# Side-chain requirements for a nanobody against a *Zhengella mangrovi* peptidase domain

The surface covered by the nanobody (VHH) comprised a loop running into a short helical stretch, together with neighbouring loops and strands, and it mixed nonpolar with charged side chains. It belonged to a peptidase S24/S26A/S26B/S26C domain-containing protein from *Zhengella mangrovi*. Every structure and binding outcome described here came from computational prediction, and none was measured.

Target sequence: MFPAIEDGSLIYYSRHLPPDVMVNQRAVVQLADGRVFVKIIRPGSRPGFWTLQSVNAQYADILDVVVEWAAPIDWIKPRG

Starting nanobody: EVQLVESGGGLVQAGGSLRLSCVASGITISSNSLAWYRQPPGNERDWVATIFKGELFYADSVKGRFTVSRDNAKNTLYLQMNSLEPEDTATYYCWDSSHRIWGQGTLVTVSS

Here is the predicted structure of the unmutated complex.
Amino acid sequence: MFPAIEDGSLIYYSRHLPPDVMVNQRAVVQLADGRVFVKIIRPGSRPGFWTLQSVNAQYADILDVVVEWAAPIDWIKPRG
Amino acid sequence: EVQLVESGGGLVQAGGSLRLSCVASGITISSNSLAWYRQPPGNERDWVATIFKGELFYADSVKGRFTVSRDNAKNTLYLQMNSLEPEDTATYYCWDSSHRIWGQGTLVTVSS
Repeated sequence: MFPAIEDGSLIYYSRHLPPDVMVNQRAVVQLADGRVFVKIIRPGSRPGFWTLQSVNAQYADILDVVVEWAAPIDWIKPRG
Repeated sequence: EVQLVESGGGLVQAGGSLRLSCVASGITISSNSLAWYRQPPGNERDWVATIFKGELFYADSVKGRFTVSRDNAKNTLYLQMNSLEPEDTATYYCWDSSHRIWGQGTLVTVSS
């Protein structure tokens, strides 16, 4: 089980799955360049590419990226 | 050269069954993430089912009706489709995420 940090909260995950399984769900995702995010996975403009959405409308979507793996969130430990 | 070839599509009445095949060459299916997608006429390609490390995942719309299996000796992925509905009409595609390749697709038409 691995934590990630999002807005000071710890996000625990344990499985690396293909992104298609996680479509329309918030997940921990790794991009081809190694960066790791917590985002909602949406289909991209074409098959095999993904759009990563933030729930915060202030941030733009990350469009049409290759996702190396997506992880379901096991649980969240809120900050503070 | 990595290639996926789907077959088994056709015309079937509602409530019927079909079994689709996806024959792979240039890769070993037991070591890859493979999926079925479908594209209804005039619509986007939708995820149907995935096999990953021997674990099976299904879209909610097909759970209980569709079953994925594989035959490693034949390097073939199968989709058994039961209790077919007109809404299942689509071109069905096999997808290999590791090599990011699609097959050519096989058309399934479900008539009422």

Residues were numbered sequentially along each chain, without an antibody numbering scheme. In the starting model, the binder's CDR2 lay over target Arg15, Leu17, Pro18 and Val21, with a salt bridge from binder Glu55 to Arg15. Framework residues met target Asp20, Val21 and Pro47, while CDR3 reached Gly48, Phe49 and Val66. Each candidate carried one swap and was compared with the reference, the best design up to that point.

## 1. F57L

Binder Phe57, in CDR2, rested against target Leu17 and Val21. With F57L engineered into the binder, the target was predicted to find it a far looser partner. No reliable pose emerged. Leucine is nonpolar but lacks the broad, flat face of a ring, which may have been needed to span these aliphatic side chains.

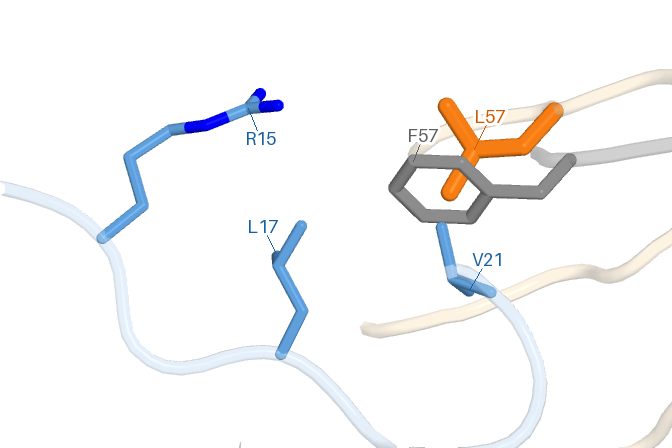
F57L near target Arg15, Leu17 and Val21, with the old side chain in gray, the new one in orange and target residues in blue. Throughout, dashed lines are the polar contacts of just the one model drawn; the text counts only contacts that most of the models share.

## 2. F52W

The F52W swap enlarged another CDR2 ring, Phe52, which lay on target Leu17 and Pro18. According to the structural model, it decreased binding. The candidate could not be placed with confidence, so any explanation was tentative, but the larger indole may have suited the site less well than a phenyl ring.

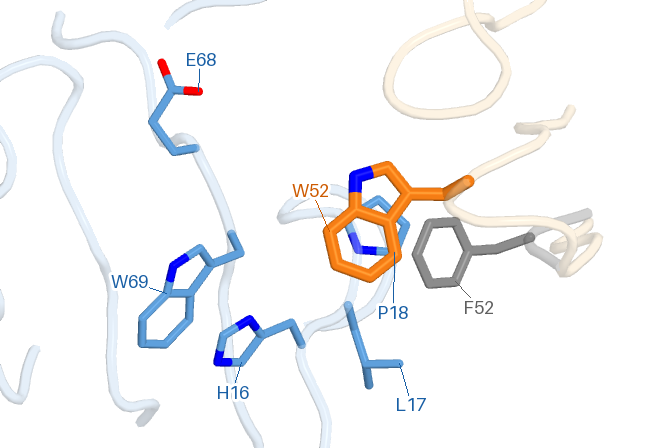
F52W beside target His16, Leu17, Pro18, Glu68 and Trp69.

## 3. F52V

F52V put a small, branched side chain in place of the same ring over target Leu17 and Pro18. When it was applied, contact with the target was expected to weaken. The pose was again uncertain. Valine probably offered too little surface to replace the ring, so neither enlarging nor shrinking this residue had helped.

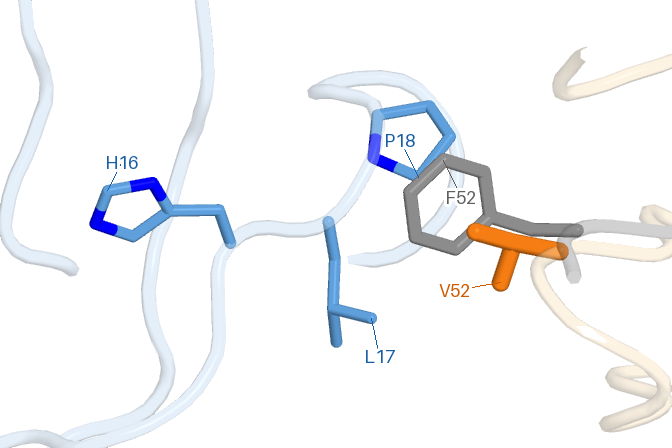
F52V with target His16, Leu17 and Pro18.

## 4. F57S

In F57S, the binder ring covering target Leu17 and Val21 gave way to serine. The change sharply decreased the binder's predicted affinity and left no dependable model of the complex. A short hydroxyl side chain would be expected to leave this nonpolar patch largely uncovered. The starting design remained the reference.

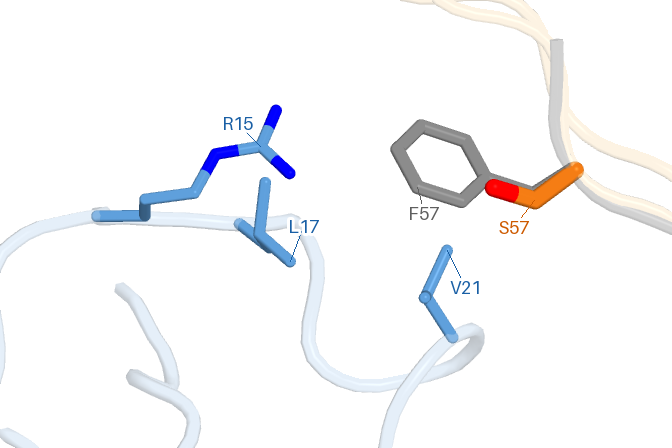
F57S near target Arg15, Leu17 and Val21, with the variant superposed on the earlier design's pose.

## 5. T50I

Binder Thr50, in CDR2, touched target Val21. Once T50I was built in, the target was predicted to find the binder a tighter partner.

Ile50 lay against target Pro18 and Asp20 instead. Elsewhere, binder Phe52 gained contact with target Trp69, and binder Lys53 both touched and hydrogen-bonded to target His16, while binder Tyr37 lost its packing against Asp20. Isoleucine keeps threonine's branching but is larger and wholly nonpolar, which plausibly suited the proline ring and let CDR2 settle more closely. T50I was carried forward.

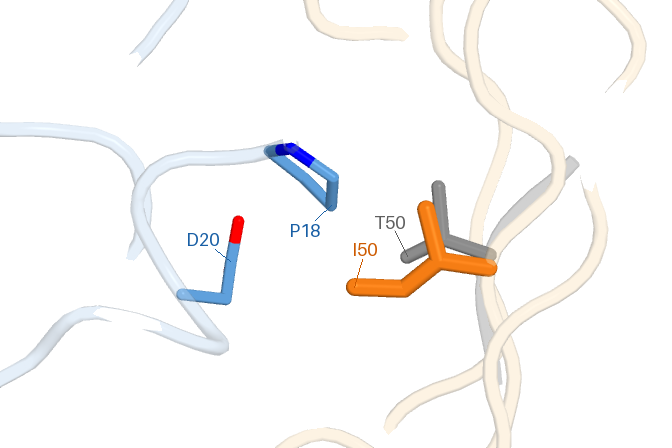
T50I beside target Pro18 and Asp20, with the old binder superposed on the new pose.

## 6. F57L

F57L was next made in the Ile50 background, where binder Phe57 touched target Pro18 as well as Leu17 and Val21. The structural model indicated a large decrease in binding, and no credible pose was found. The altered packing nearby had apparently not made leucine an adequate substitute for the ring.

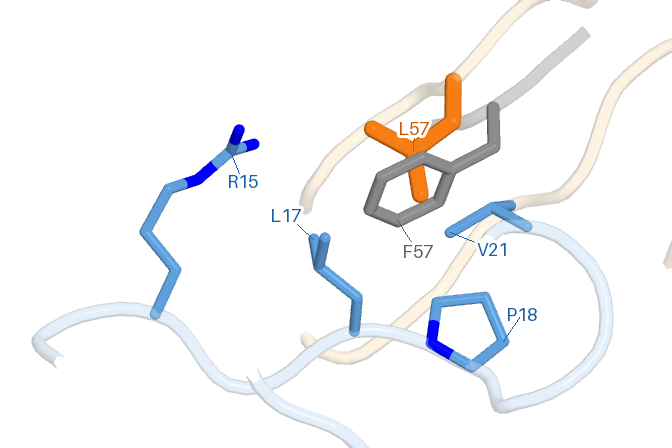
F57L among target Arg15, Leu17, Pro18 and Val21.

## 7. F57V

F57V replaced the binder ring on target Leu17, Pro18 and Val21 with valine. Under this swap, the modelled association weakened greatly, and the binder's position could not be established. Valine is shorter than leucine and was presumably no better able to reach across the patch.

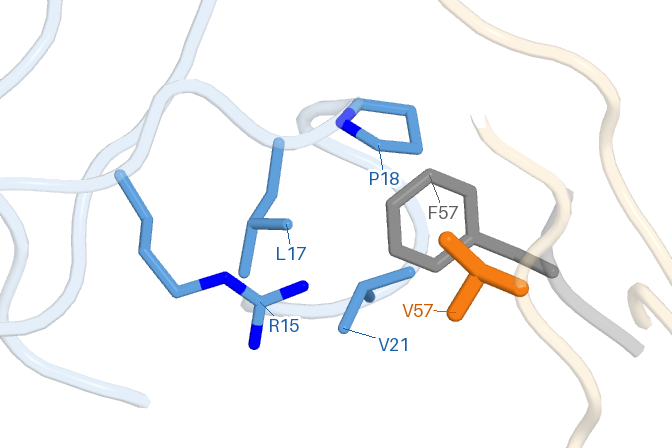
F57V in the vicinity of target Arg15, Leu17, Pro18 and Val21.

## 8. F52V

Binder Phe52 now contacted target His16, Leu17, Pro18 and Trp69. Within this binder, the F52V change greatly decreased predicted affinity. No trustworthy pose resulted. The penalty was heavier than in the starting design, perhaps because the ring had more contacts to lose.

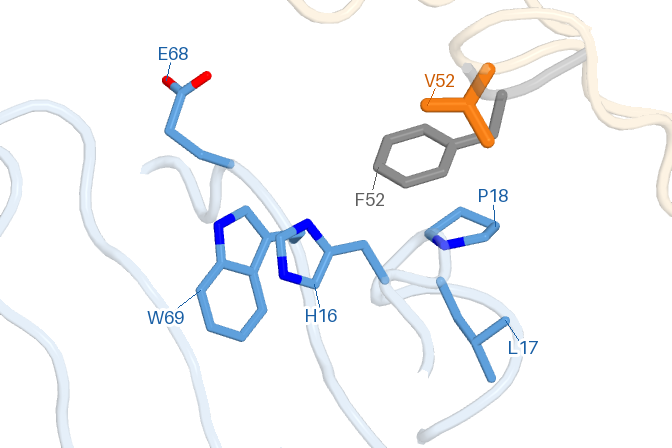
F52V near target His16, Leu17, Pro18, Glu68 and Trp69, with the variant overlaid on the earlier design's pose.

## 9. I29L

Binder Ile29, in CDR1, had no persistent contact with the target. With its isomer introduced by I29L, the binder was predicted to be a tighter partner. Leu29 made no lasting contact either, so the contacts did not explain the gain, although an indirect effect on loop shape was conceivable. The reference now carried I29L+T50I.

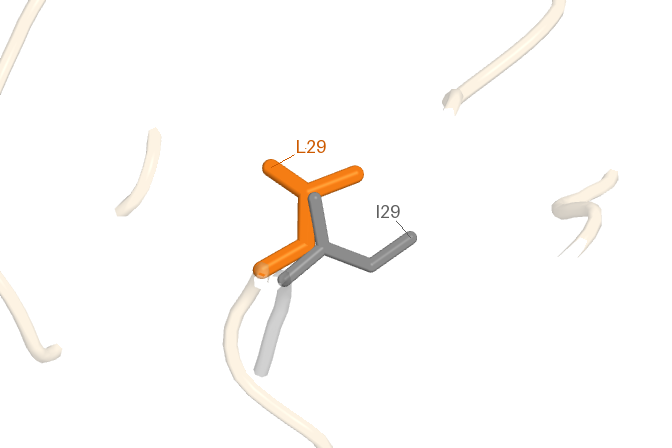
I29L, with no target residue close enough to be drawn.

## 10. I50K

I50K placed a positive charge where binder Ile50 met target Pro18 and Asp20. According to the model, it decreased binding severely.

Lys50 kept the Pro18 contact and formed a salt bridge with Asp20, and binder Tyr37 gained contact with target Pro47. However, binder Trp47 lost a hydrogen bond to the Asp20 backbone, and binder Phe52 parted from target His16. The salt bridge probably could not repay the cost of removing water from lysine's charge and disturbing its neighbours.

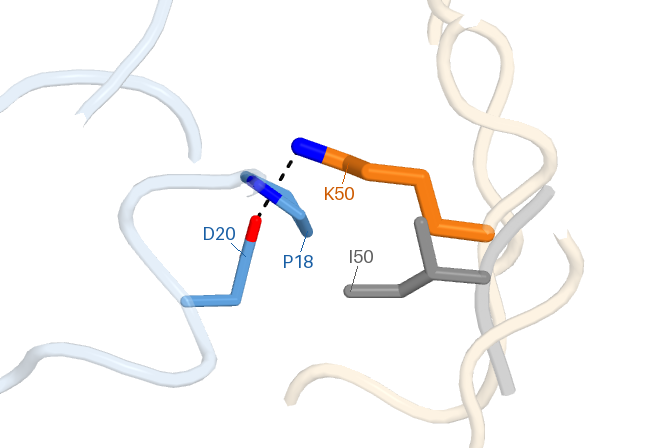
I50K next to target Pro18 and Asp20.

## 11. F52V

F52V was applied to the I29L+T50I reference, in which binder Phe52 still touched target His16, Leu17, Pro18 and Trp69. Contact with the target was predicted to weaken.

This time a pose was obtained, and Val52 retained only Pro18. The binder also lost the Glu55 salt bridge to target Arg15, the Trp47 hydrogen bond to the Asp20 backbone and the Phe57 contact with Val21. New contacts from CDR3, Trp95 against target Phe49 and a Ser98 hydrogen bond to target Glu68, did not compensate. The ring at 52 therefore seemed to help position the surrounding interface.

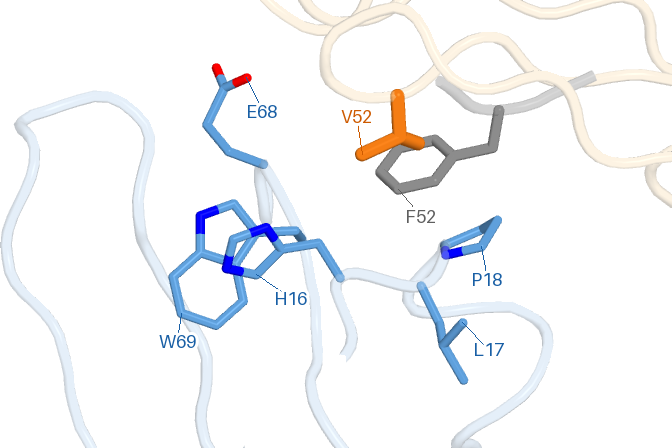
F52V alongside target His16, Leu17, Pro18, Glu68 and Trp69.

## 12. F52G

F52G removed the binder side chain that lay against target His16, Leu17, Pro18 and Trp69. The change greatly reduced the binder's computed affinity, and no convincing complex was obtained. Glycine would supply none of the ring's packing and might also have made CDR2 more flexible.

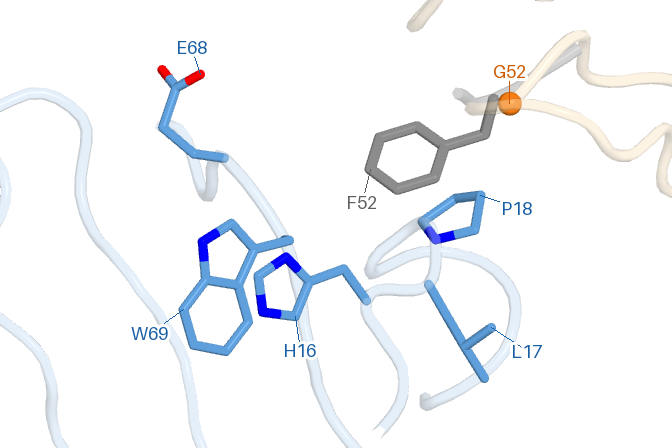
F52G facing target His16, Leu17, Pro18, Glu68 and Trp69.

## 13. F52W

F52W set an indole in place of the binder's phenyl ring on target His16, Leu17, Pro18 and Trp69. The target was expected to find this candidate a looser partner. Trp52 touched the same residues and nothing changed elsewhere, so the contacts alone did not account for the loss. The extra bulk may simply have fitted less comfortably.

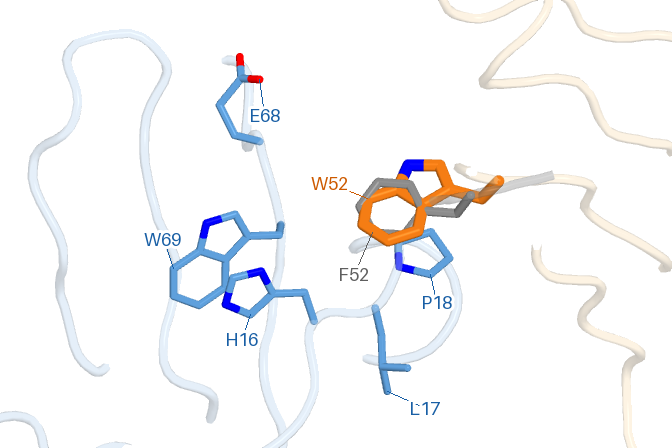
F52W against target His16, Leu17, Pro18, Glu68 and Trp69.

## 14. I50Q

I50Q introduced a neutral amide where binder Ile50 contacted target Pro18 and Asp20. In the structural model, it decreased binding.

Gln50 kept only Pro18, and binder Trp47 again lost its hydrogen bond to the Asp20 backbone. Binder Tyr37, Phe52 and Trp95 gained contacts with target Pro47, Glu68 and Phe49, respectively, without offsetting the loss. Since threonine, lysine and glutamine all fared worse than isoleucine, the position appeared to favor a compact, nonpolar side chain.

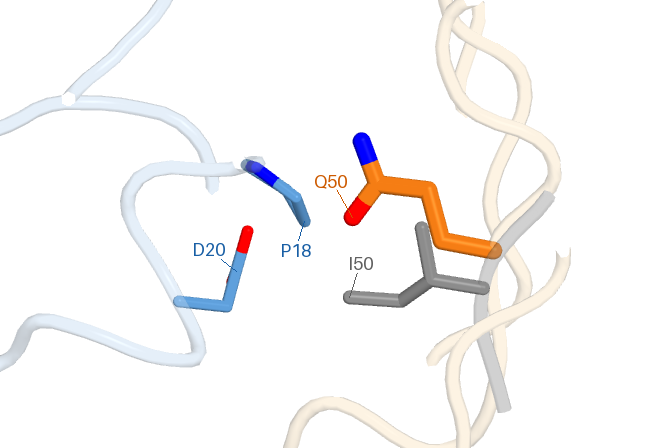
I50Q close to target Pro18 and Asp20.

## 15. F57T

In F57T, threonine replaced the binder ring spanning target Leu17, Pro18 and Val21. When the swap was applied, contact was predicted to weaken drastically, and the pose was left unresolved. Small and partly polar, threonine probably shared serine's inability to cover this surface.

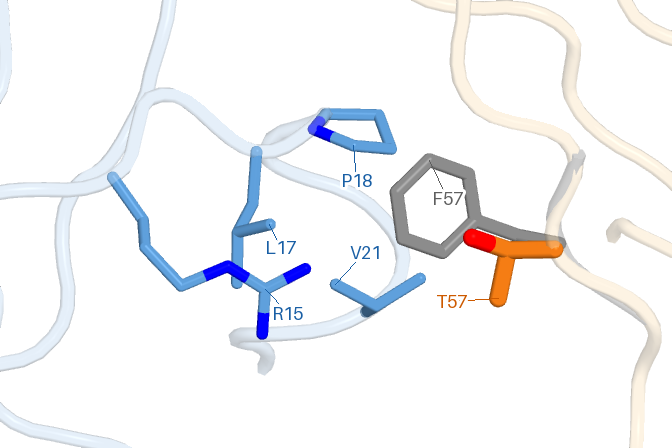
F57T near target Arg15, Leu17, Pro18 and Val21, with the variant superposed on the earlier design's pose.

## 16. F57V

F57V was revisited with Leu29 present and binder Phe57 still lying on target Leu17, Pro18 and Val21. The change lowered predicted affinity steeply, again without a reliable pose. Polar and aliphatic replacements had all incurred large losses, suggesting that the size and shape of the ring mattered beyond its hydrophobicity.

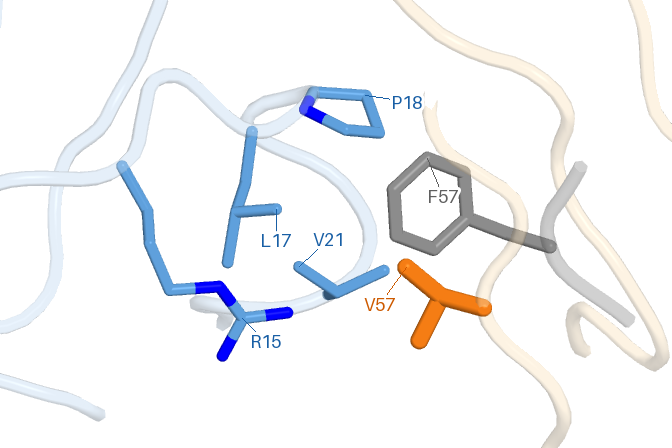
F57V with target Arg15, Leu17, Pro18 and Val21.

## 17. S97Y

Binder Ser97, in CDR3, made no consistent contact with the target. With S97Y engineered in, the target was predicted to find the binder a tighter partner.

Tyr97 lay against target Pro18 and Asp20 and hydrogen-bonded to Asp20, while binder Arg100 gained a salt bridge to target Glu68. Tyrosine probably reached across a gap that serine could not, offering a ring to the proline and a hydroxyl to the aspartate. S97Y was retained in the reference.

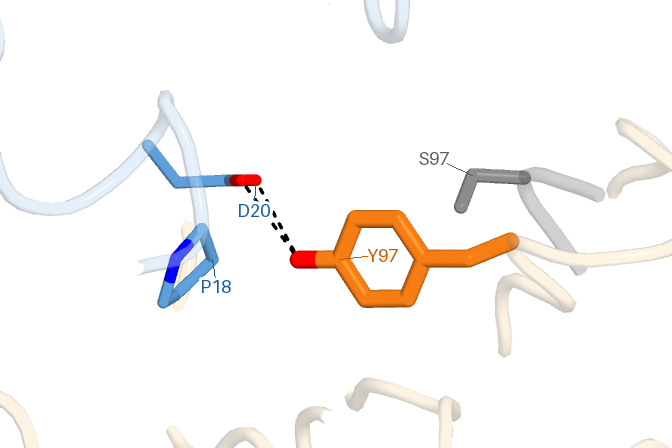
S97Y beside target Pro18 and Asp20.

## 18. H99N

Binder His99, also in CDR3, had no stable target contact. According to the structural model, H99N left binding essentially unaffected. Asn99 likewise stayed clear of the target, as might be expected for an exchange of polar residues outside the interface. The swap was not adopted.

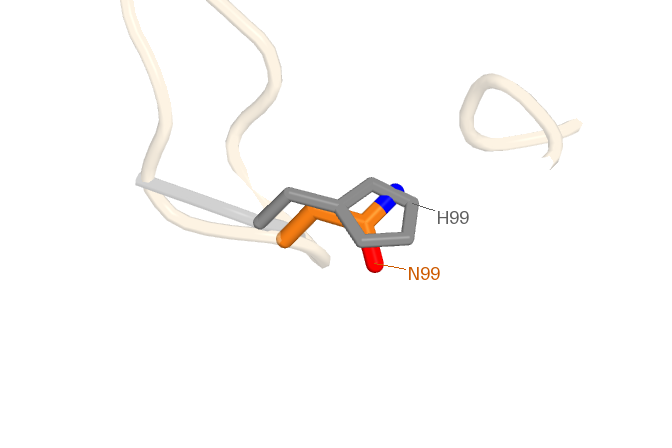
H99N, with no target residue near enough to be shown.

## The resulting design and the target's preferences

The best design was I29L+T50I+S97Y. Its predicted binding was far better than that of the starting nanobody, although its interface was modelled with only moderate confidence.

Final nanobody: EVQLVESGGGLVQAGGSLRLSCVASGITLSSNSLAWYRQPPGNERDWVAIIFKGELFYADSVKGRFTVSRDNAKNTLYLQMNSLEPEDTATYYCWDYSHRIWGQGTLVTVSS

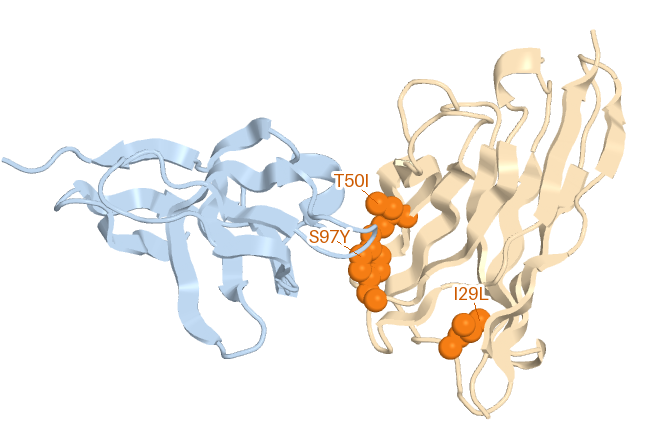
The whole final complex, with the target in pale blue, the binder in pale orange and the side chains that differ from the start as orange spheres.

The predictions favored close, largely nonpolar coverage of the target from His16 to Val21, centred on Pro18. Phenylalanine was preferred at binder position 57, over target Leu17, Pro18 and Val21, although no other aromatic residue was tried there. It was also preferred at 52, where the ring reached target His16 and Trp69. Position 50 favored the branched, nonpolar isoleucine, and position 97 favored tyrosine, which could both pack on Pro18 and hydrogen-bond to Asp20. Leucine was favored at 29 for reasons the contacts did not reveal, while 99 accepted histidine or asparagine.

Around this core, binder Glu55 and Arg100 formed salt bridges with target Arg15 and Glu68, and binder Tyr37 and Trp47 hydrogen-bonded to target Asp20. Binder Arg45, Trp95 and Trp102 covered the loop at target Pro47 and Gly48. None of these positions was varied, so their individual importance remained untested.

The predictions argued against smaller side chains at binder positions 52 and 57, tryptophan at 52, and polar or charged residues at 50, even one able to form a salt bridge with target Asp20.